Mutating a nanobody against an XRE family regulator

The starting design is a nanobody (VHH) modelled against an XRE family transcriptional regulator from Bacteroidota. All structures and binding outcomes here are computed, and none has been measured.

Target sequence: MDIQMEIFLKLLETVHFNQSEFARIVGKPPERVSEWKNGKHLPSFKQLLVMADKLGYNLNVELVKQRKIKKA

Starting binder: QVKLQESGGGLVQPGGSLRLSCASSVPISSMYGIGWYRQAPGKQRELVAGITKSRLIKYADSVKGRFTISRDDAKNTVFLQMNSLTTEDTAVYYCNANVLERGRLLDYWGQGTQVTVSS

A model of the two together, with the target as the first chain:
């Protein structure tokens, strides 16, 4: 799953996937939210940051070092 | 496809209680969201209560403290306990599920169950 879709779904979760409520809070047409839900278009990272802010959230990005496999 | 079946609606006096059930044809543990909306005549459908996959619970302000949502994953069922009912709670109550299928977040709806609060 695309990282933009993953972030979008987390933001949408904050309003229990209520498309109309989400659209109202982030100031987007409900049709735009519908297009994102069906994966036809994904919001840009800039759009995700703005929408997170309007919902009252910060987006933090972390790099996690991959685990090395121990020799048997 | 996902099929949702509500039950438990009916006629009740103000101050009374009802418990709604929504049975799912598929495991609810995999759903991104599941919950209840309601629609009174002449009004828009509104979220009443919901539980997400991460167990985040949300209630409409008008029902906080009176309604409780719960789920039983083993029975593929979600419940809405409605206490201290008023005439303003009169509506058709719909079960809703949010399911990710092939990269699309889809909404599934039940047929609805009528709740009427009248003296």
């Amino acid at each position: 799953m695309d990282i933009q879709m993953e972030i979008f779904l987390k933001l949408l979760e904050t309003v229990h996937f209520n498309q109309s409520e989400f659209a109202r809070i982030v100031g987007k047409p409900p049709e735009r939210v519908s297009e994102w839900k069906n994966g036809k278009h994904l919001p840009s990272f800039k759009q995700l940051l703005v929408m997170a802010d309007k919902l009252g959230y910060n987006l933090n990005v972390e790099l996690v070092k991959q685990r090395k496999i121990k020799k048997a | 496809q996902v099929k949702l079946q509500e039950s438990g609606g009916g006629l009740v006096q103000p101050g009374g209680s009802l418990r709604l059930s929504c049975a799912s044809s598929v495991p609810i543990s995999s759903m991104y969201g599941i919950g209840w909306y309601r629609q009174a005549p002449g009004k828009q459908r509104e979220l009443v209560a919901g539980i997400t996959k991460s167990r985040l619970i949300k209630y409409a302000d008008s029902v906080k403290g009176r309604f409780t949502i719960s789920r039983d994953d083993a029975k593929n069922t979600v419940f809405l306990q409605m206490n201290s009912l008023t005439t303003e709670d009169t509506a058709v109550y719909y079960c809703n599920a949010n399911v990710l299928e092939r990269g699309r977040l889809l909404d599934y709806w039940g047929q609805g169950t009528q709740v009427t609060v009248s003296s």

Numbering runs sequentially along each chain, not by an antibody scheme. In the binder's CDR1, Tyr32 rests on target Leu9 and Phe17, and Ile34 makes a backbone hydrogen bond to target His16, which framework Leu47 also touches. In CDR2, Thr52, Ser54 and Leu56 gather around target Glu13, while Lys58 meets target Val15. In CDR3, Asn98, Arg104, Leu105 and Asp107 together cover target Leu9, Phe17, Lys37 and Asn38. Each round mutates the parent, meaning the best design so far.

Round 1. Say we engineered Asp107Thr into the binder. Gain, loss, or no real change in binding?

Prediction: A large loss. Asp107 in CDR3 forms a salt bridge with target Lys37, and the threonine variant cannot be placed reliably on the target. Threonine is uncharged, which suggests that an acidic side chain helps seat this loop.

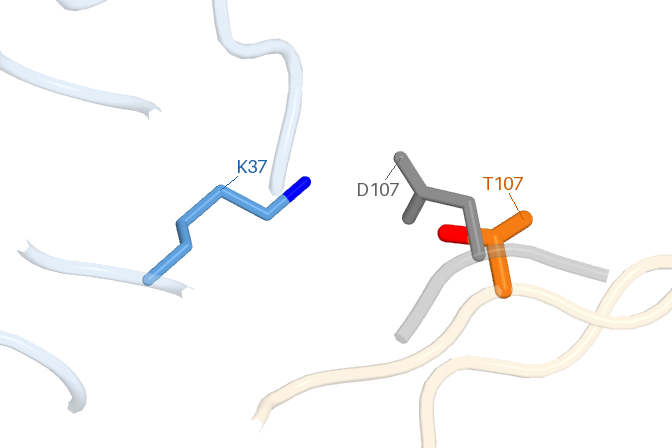
Asp107Thr beside target Lys37, with the old side chain in gray, the new one in orange and the target in blue. Here and below, any dashes link polar atoms that lie close in one sampled model; some don't hold up in repeat predictions, and the text doesn't count them.

Round 2. If Gly35Thr/Lys53Glu/Arg104Tyr went into the binder, would the complex be more or less stable?

Prediction: Much less stable. In the parent, Gly35 grazes target His16, Lys53 grazes target Glu13, and Arg104 lies against target Asn38. The variant has no dependable arrangement. The new glutamate might repel target Glu13, or the threonine might crowd its neighbours, but the effects cannot be separated.

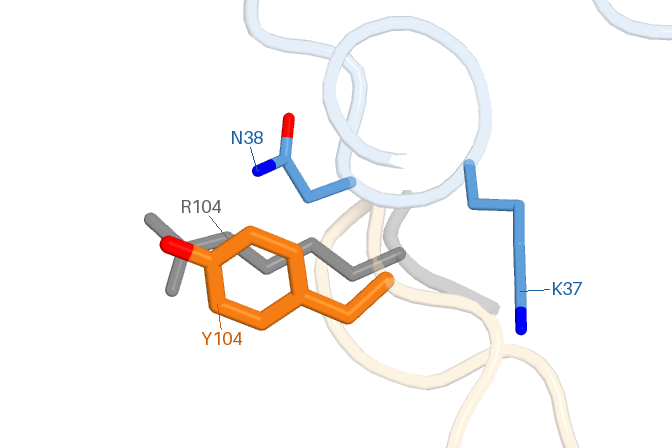
Arg104Tyr with target Lys37 and Asn38.

Round 3. What is the verdict on Tyr32Lys/Leu56Tyr/Leu105Ala?

Prediction: Strongly detrimental. The parent's Tyr32 and Leu105 share the hydrophobic patch of target Leu9 and Phe17, and Leu56 leans on target Glu13. No convincing complex emerges for the variant. Shortening Leu105 plausibly uncovers the patch, though the other mutations may contribute.

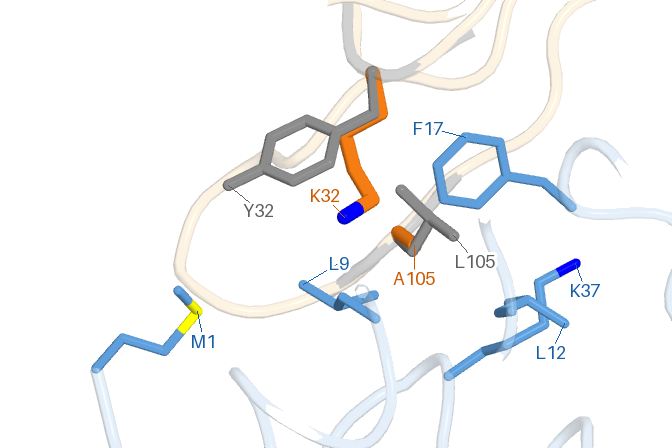
Leu105Ala and Tyr32Lys laid onto the parent's pose, with target Leu9, Phe17 and Lys37.

Round 4. If we introduced Arg104Ala, should we expect the binder to improve?

Prediction: Yes, improvement is expected, and this variant becomes the parent. Alanine in CDR3 touches target Asn38 as arginine did, so the long, charged side chain appears dispensable. Elsewhere, Ile34 loses its backbone hydrogen bond to target His16. The contacts do not explain the gain, although removing a positive charge near target Lys37 may help.

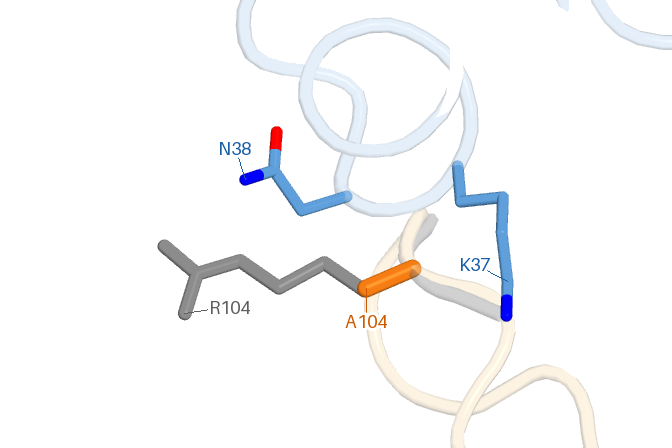
Arg104Ala with target Lys37 and Asn38.

Round 5. How does Met31Ile/Tyr32Arg/Ala104Arg fare against the target compared with the parent?

Prediction: It fares far worse. In the parent, Met31 has no lasting target contact, Tyr32 covers target Leu9 and Phe17, and Ala104 meets target Asn38. The variant's placement is too uncertain to read. Restoring Arg104 undoes the previous gain, but the starting design accommodates that arginine, so the CDR1 mutations probably play a part.

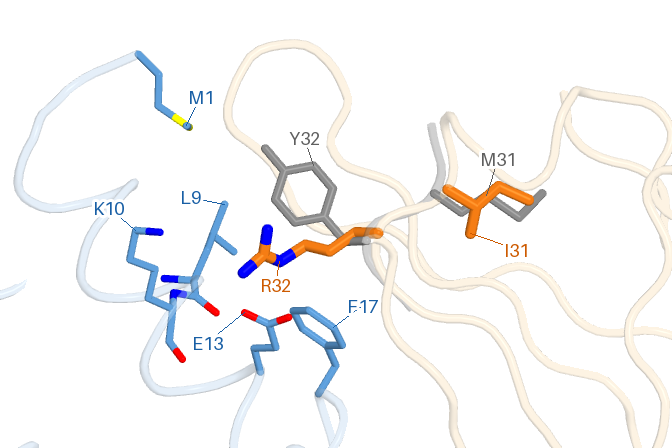
Tyr32Arg and Met31Ile laid onto the parent's pose, with target Leu9, Lys10, Glu13 and Phe17.

Round 6. Is the effect of Lys53Ile/Lys58Arg/Leu100Tyr on affinity positive, negative, or null?

Prediction: Positive, and these mutations join Ala104 in the new parent. In CDR3, Leu100 touched only target Leu9, whereas the larger tyrosine also reaches target Met1 and Met5. Arg58 keeps the contact with target Val15, Ile53 now brushes target Glu13, and Ser54 adds a backbone hydrogen bond to that glutamate. An aromatic ring suits methionine neighbours and may explain the gain, but no mutation is tested alone.

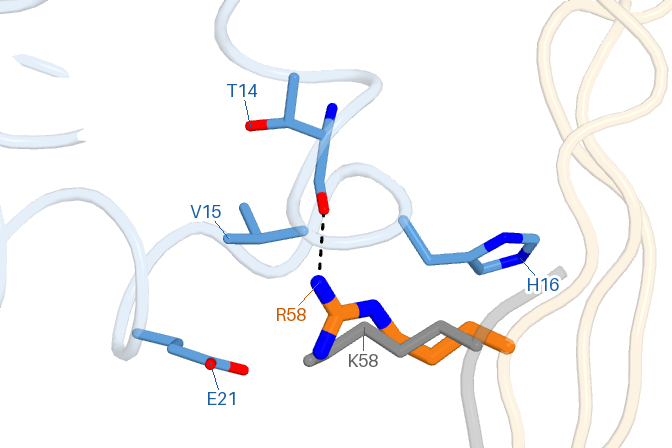
Lys58Arg with target Thr14, Val15, His16 and Glu21.

Round 7. Say we built Gly50Arg/Ile51Val/Leu56Phe into the binder. Gain, loss, or no real change in binding?

Prediction: A large loss. In CDR2, Arg50 presses against target His16, which glycine only skimmed, and hydrogen bonds to its backbone. Binder Thr52 and Arg58 also gain contact with that histidine, while Leu47 loses its own and Val51 gives up a faint one. Phe56 stays on target Glu13. The added contacts bring no net benefit, perhaps because arginine's bulk disturbs the fit around the histidine.

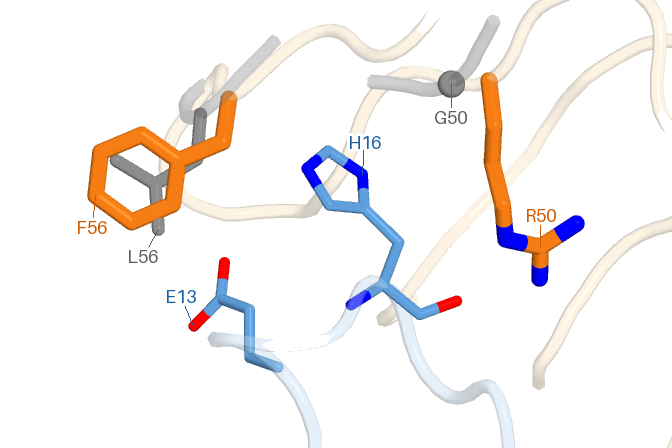
Leu56Phe and Gly50Arg with target Glu13 and His16.

Round 8. If Tyr32Arg alone went into the binder, would the complex be more or less stable?

Prediction: About equally stable, so the parent stays. Arginine loses tyrosine's contact with target Leu9 but still lies against target Phe17, as its long side chain can do with an aromatic ring. Binder Tyr100 also covers target Leu9, which may cushion the change.

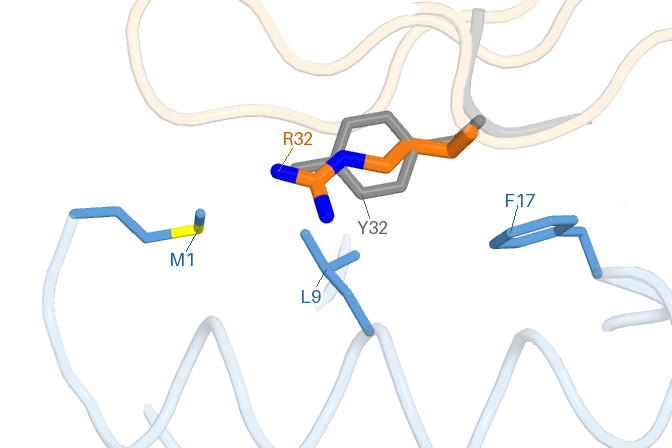
Tyr32Arg with target Met1, Leu9 and Phe17.

Round 9. What is the verdict on Leu56Arg?

Prediction: Neutral, and it is not kept. Arginine preserves this CDR2 position's contact with target Glu13, extends to target Thr14 and hydrogen bonds to target Tyr57. The cost of ordering and desolvating a flexible, charged side chain may cancel those additions.

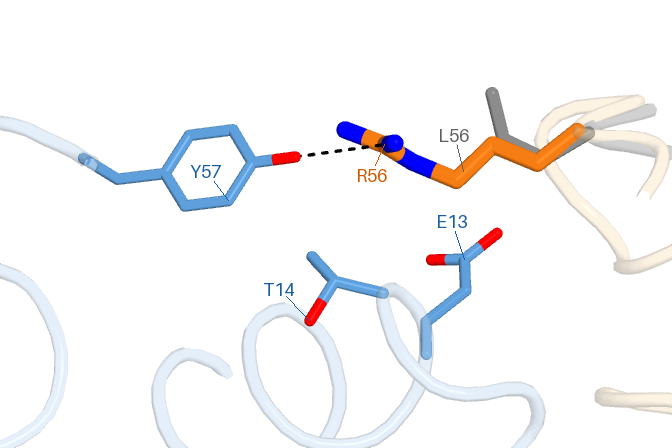
Leu56Arg with target Glu13, Thr14 and Tyr57.

Round 10. If we introduced Leu56Tyr/Arg58Phe/Tyr100Met, should we expect the binder to improve?

Prediction: No, expect no meaningful change. Tyr56 only brushes target Glu13 and Thr14, Phe58 trades target Val15 for a light touch on His16, and Met100 keeps target Leu9 but misses Met1 and Met5. Meanwhile, Thr52 gains contact with target His16 and Leu105 with target Lys37, possibly compensating. Tyr100's wider reach thus seems dispensable in this combination.

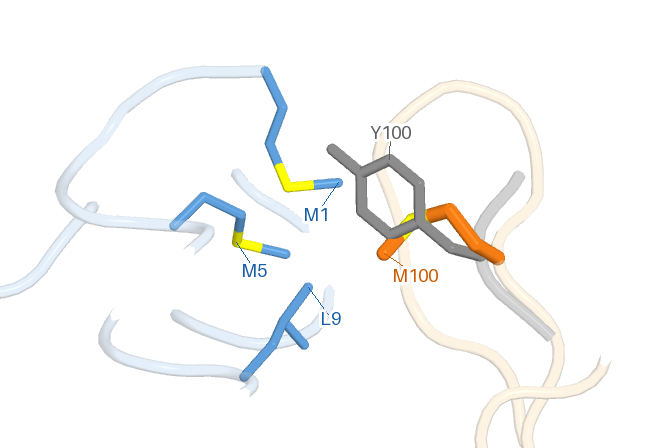
Tyr100Met with target Met1, Met5 and Leu9.

Round 11. How does Leu105Gln fare compared with the parent?

Prediction: It fares worse. Glutamine keeps leucine's contacts with target Leu9 and Phe17 and the backbone-to-backbone hydrogen bond with target Lys37, even adding packing and a hydrogen bond to that lysine. However, binder Asp107 loses its salt bridge and Thr52 leaves target Phe17. A likely cost is placing a polar amide on a hydrophobic patch.

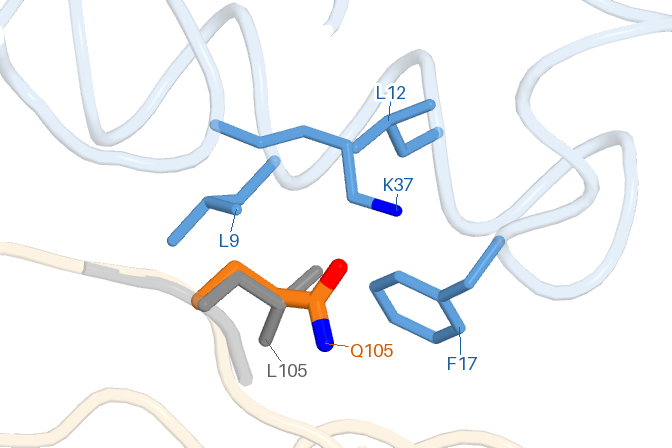
Leu105Gln with target Leu9, Leu12, Phe17 and Lys37.

Round 12. Is the effect of Tyr32Val/Ile51Leu/Leu105Arg on affinity positive, negative, or null?

Prediction: Strongly negative. The parent's Ile51 hardly meets target His16, but Tyr32 and Leu105 both sit on target Leu9 and Phe17. The variant finds no reliable docking. Arg105 would bring a positive charge onto that nonpolar surface and near target Lys37, a plausible cause that is not isolated here.

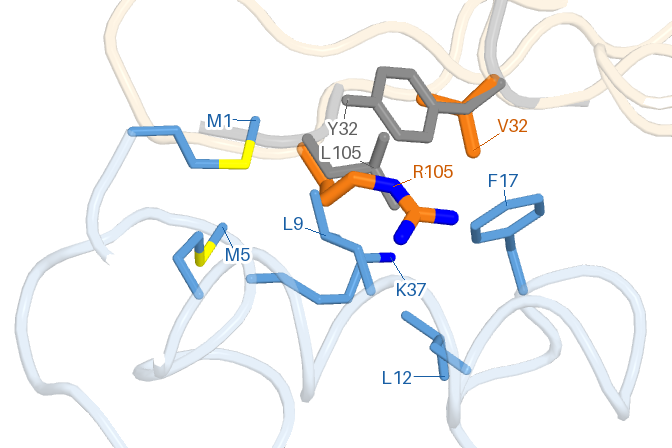
Leu105Arg and Tyr32Val laid onto the parent's pose, with target Leu9, Phe17 and Lys37.

Round 13. Say we engineered Ile34Thr/Arg58Ile/Leu105Glu into the binder. Gain, loss, or no real change in binding?

Prediction: A large loss. The mutations affect Ile34 at the edge of target His16, Arg58 on target Val15, and Leu105 on the hydrophobic patch. No trustworthy geometry results. Glutamate might seem a good partner for target Lys37, but burying its charge is probably costly. The other mutations may matter too.

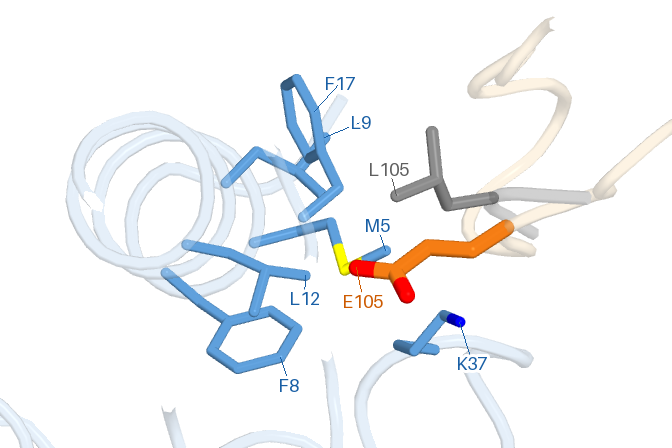
Leu105Glu laid onto the parent's pose, with target Leu9, Leu12, Phe17 and Lys37.

Round 14. If Tyr32Leu went into the binder, would the complex be more or less stable?

Prediction: About equally stable, so Tyr32 remains. Leucine covers target Leu9 and Phe17 as tyrosine does, suggesting that the ring is unnecessary. Binder Leu105 gains contact with target Lys37, while Thr52 leaves target Phe17 and the Asp107 salt bridge disappears. Those same losses occur in round 11, so they are unlikely to explain that decline alone, and the bridge may not be the whole story in round 1.

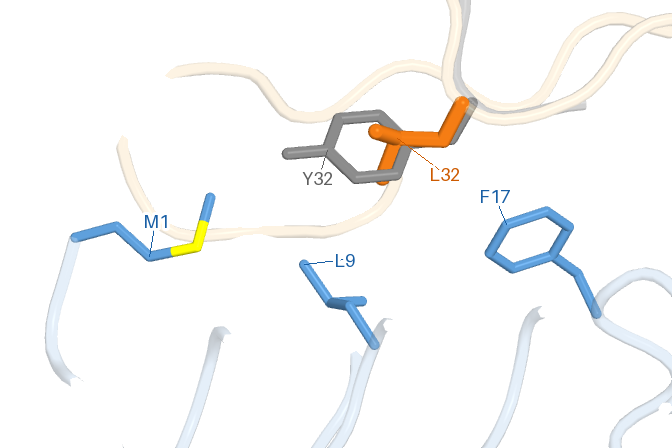
Tyr32Leu with target Met1, Leu9 and Phe17.

Round 15. What is the verdict on Gly50Lys/Thr52Tyr/Ser54Asn?

Prediction: Strongly detrimental. Tyr52 still touches target Glu13 and Phe17, but its hydrogen bond goes to target His16 instead of Glu13, and binder Arg58 also bonds to the histidine. Asn54 retains a hydrogen bond to target Glu13 but loses the backbone one. Lys50 merely skims target His16 and Phe17. A thinner network around the glutamate and extra bulk in CDR2 are both possible causes.

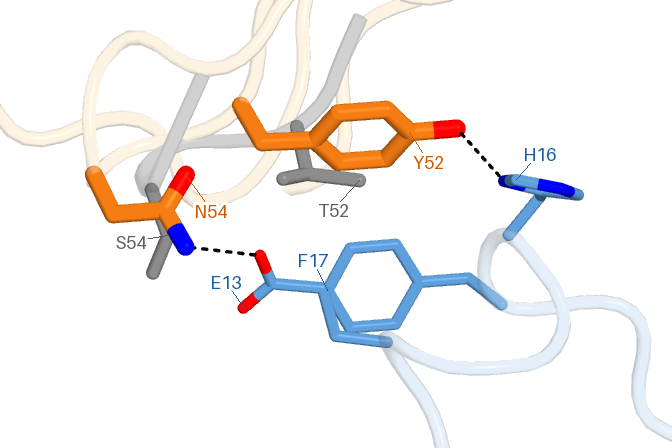
Thr52Tyr and Ser54Asn with target Glu13, His16 and Phe17.

Round 16. If we introduced Asn98Arg, should we expect the binder to improve?

Prediction: No, expect a steep decline. Either side chain at this CDR3 position contacts target Phe17, but with arginine, framework Leu47 parts from target His16. The contacts say little about so large a drop. The site may lack room for a long, charged residue.

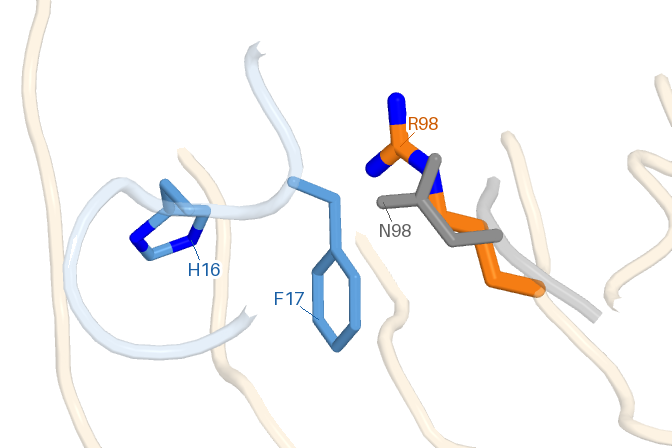
Asn98Arg with target His16 and Phe17.

Round 17. How does Tyr32Met fare compared with the parent?

Prediction: It fares about equally and is not adopted. Methionine, flexible and nonpolar, maintains tyrosine's contacts with target Leu9 and Phe17. Like arginine and leucine here, it reaches the phenylalanine, which may be all this position requires.

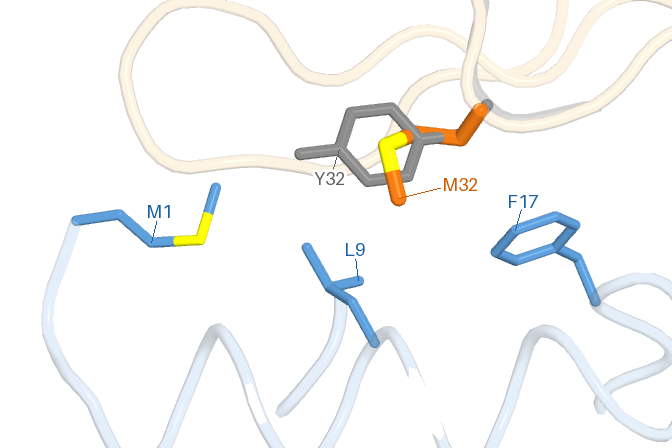
Tyr32Met with target Met1, Leu9 and Phe17.

The best design overall is the round 6 variant, carrying Lys53Ile/Lys58Arg/Leu100Tyr/Arg104Ala. It is predicted to bind better than the starting design, with moderate confidence in its modelled interface.

Final binder: QVKLQESGGGLVQPGGSLRLSCASSVPISSMYGIGWYRQAPGKQRELVAGITISRLIRYADSVKGRFTISRDDAKNTVFLQMNSLTTEDTAVYYCNANVYERGALLDYWGQGTQVTVSS

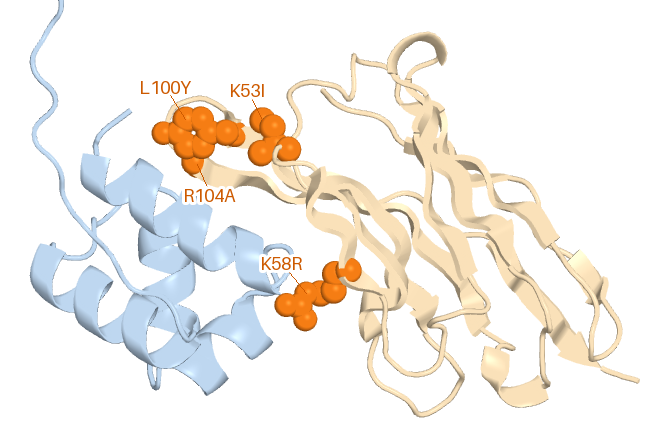
The whole final complex, with the target in pale blue, the binder in pale orange and the side chains that differ from the start as orange spheres.

The predictions favor a binder that covers target Leu9 and Phe17 with nonpolar surface. Binder position 105 is best left as leucine, since every variant replacing it declines, although only glutamine is tested alone. Position 32 is more forgiving, accepting leucine, methionine or arginine for tyrosine in the final design. Nearby in CDR3, the favored choices are compact Asn98 on target Phe17, small Ala104 on target Asn38, and acidic Asp107 facing target Lys37.

In CDR2, the predictions favor the small hydroxyl side chains of Thr52 and Ser54 bonding to target Glu13, while position 56 tolerates variety. Ile53, Arg58 and Tyr100 help as a group, with their separate shares unknown. Avoid polar or charged residues at binder position 105, threonine at 107, arginine at 98, and probably long side chains in place of Gly50, near where Leu47 meets target His16. Extra contacts alone do not ensure better predicted binding.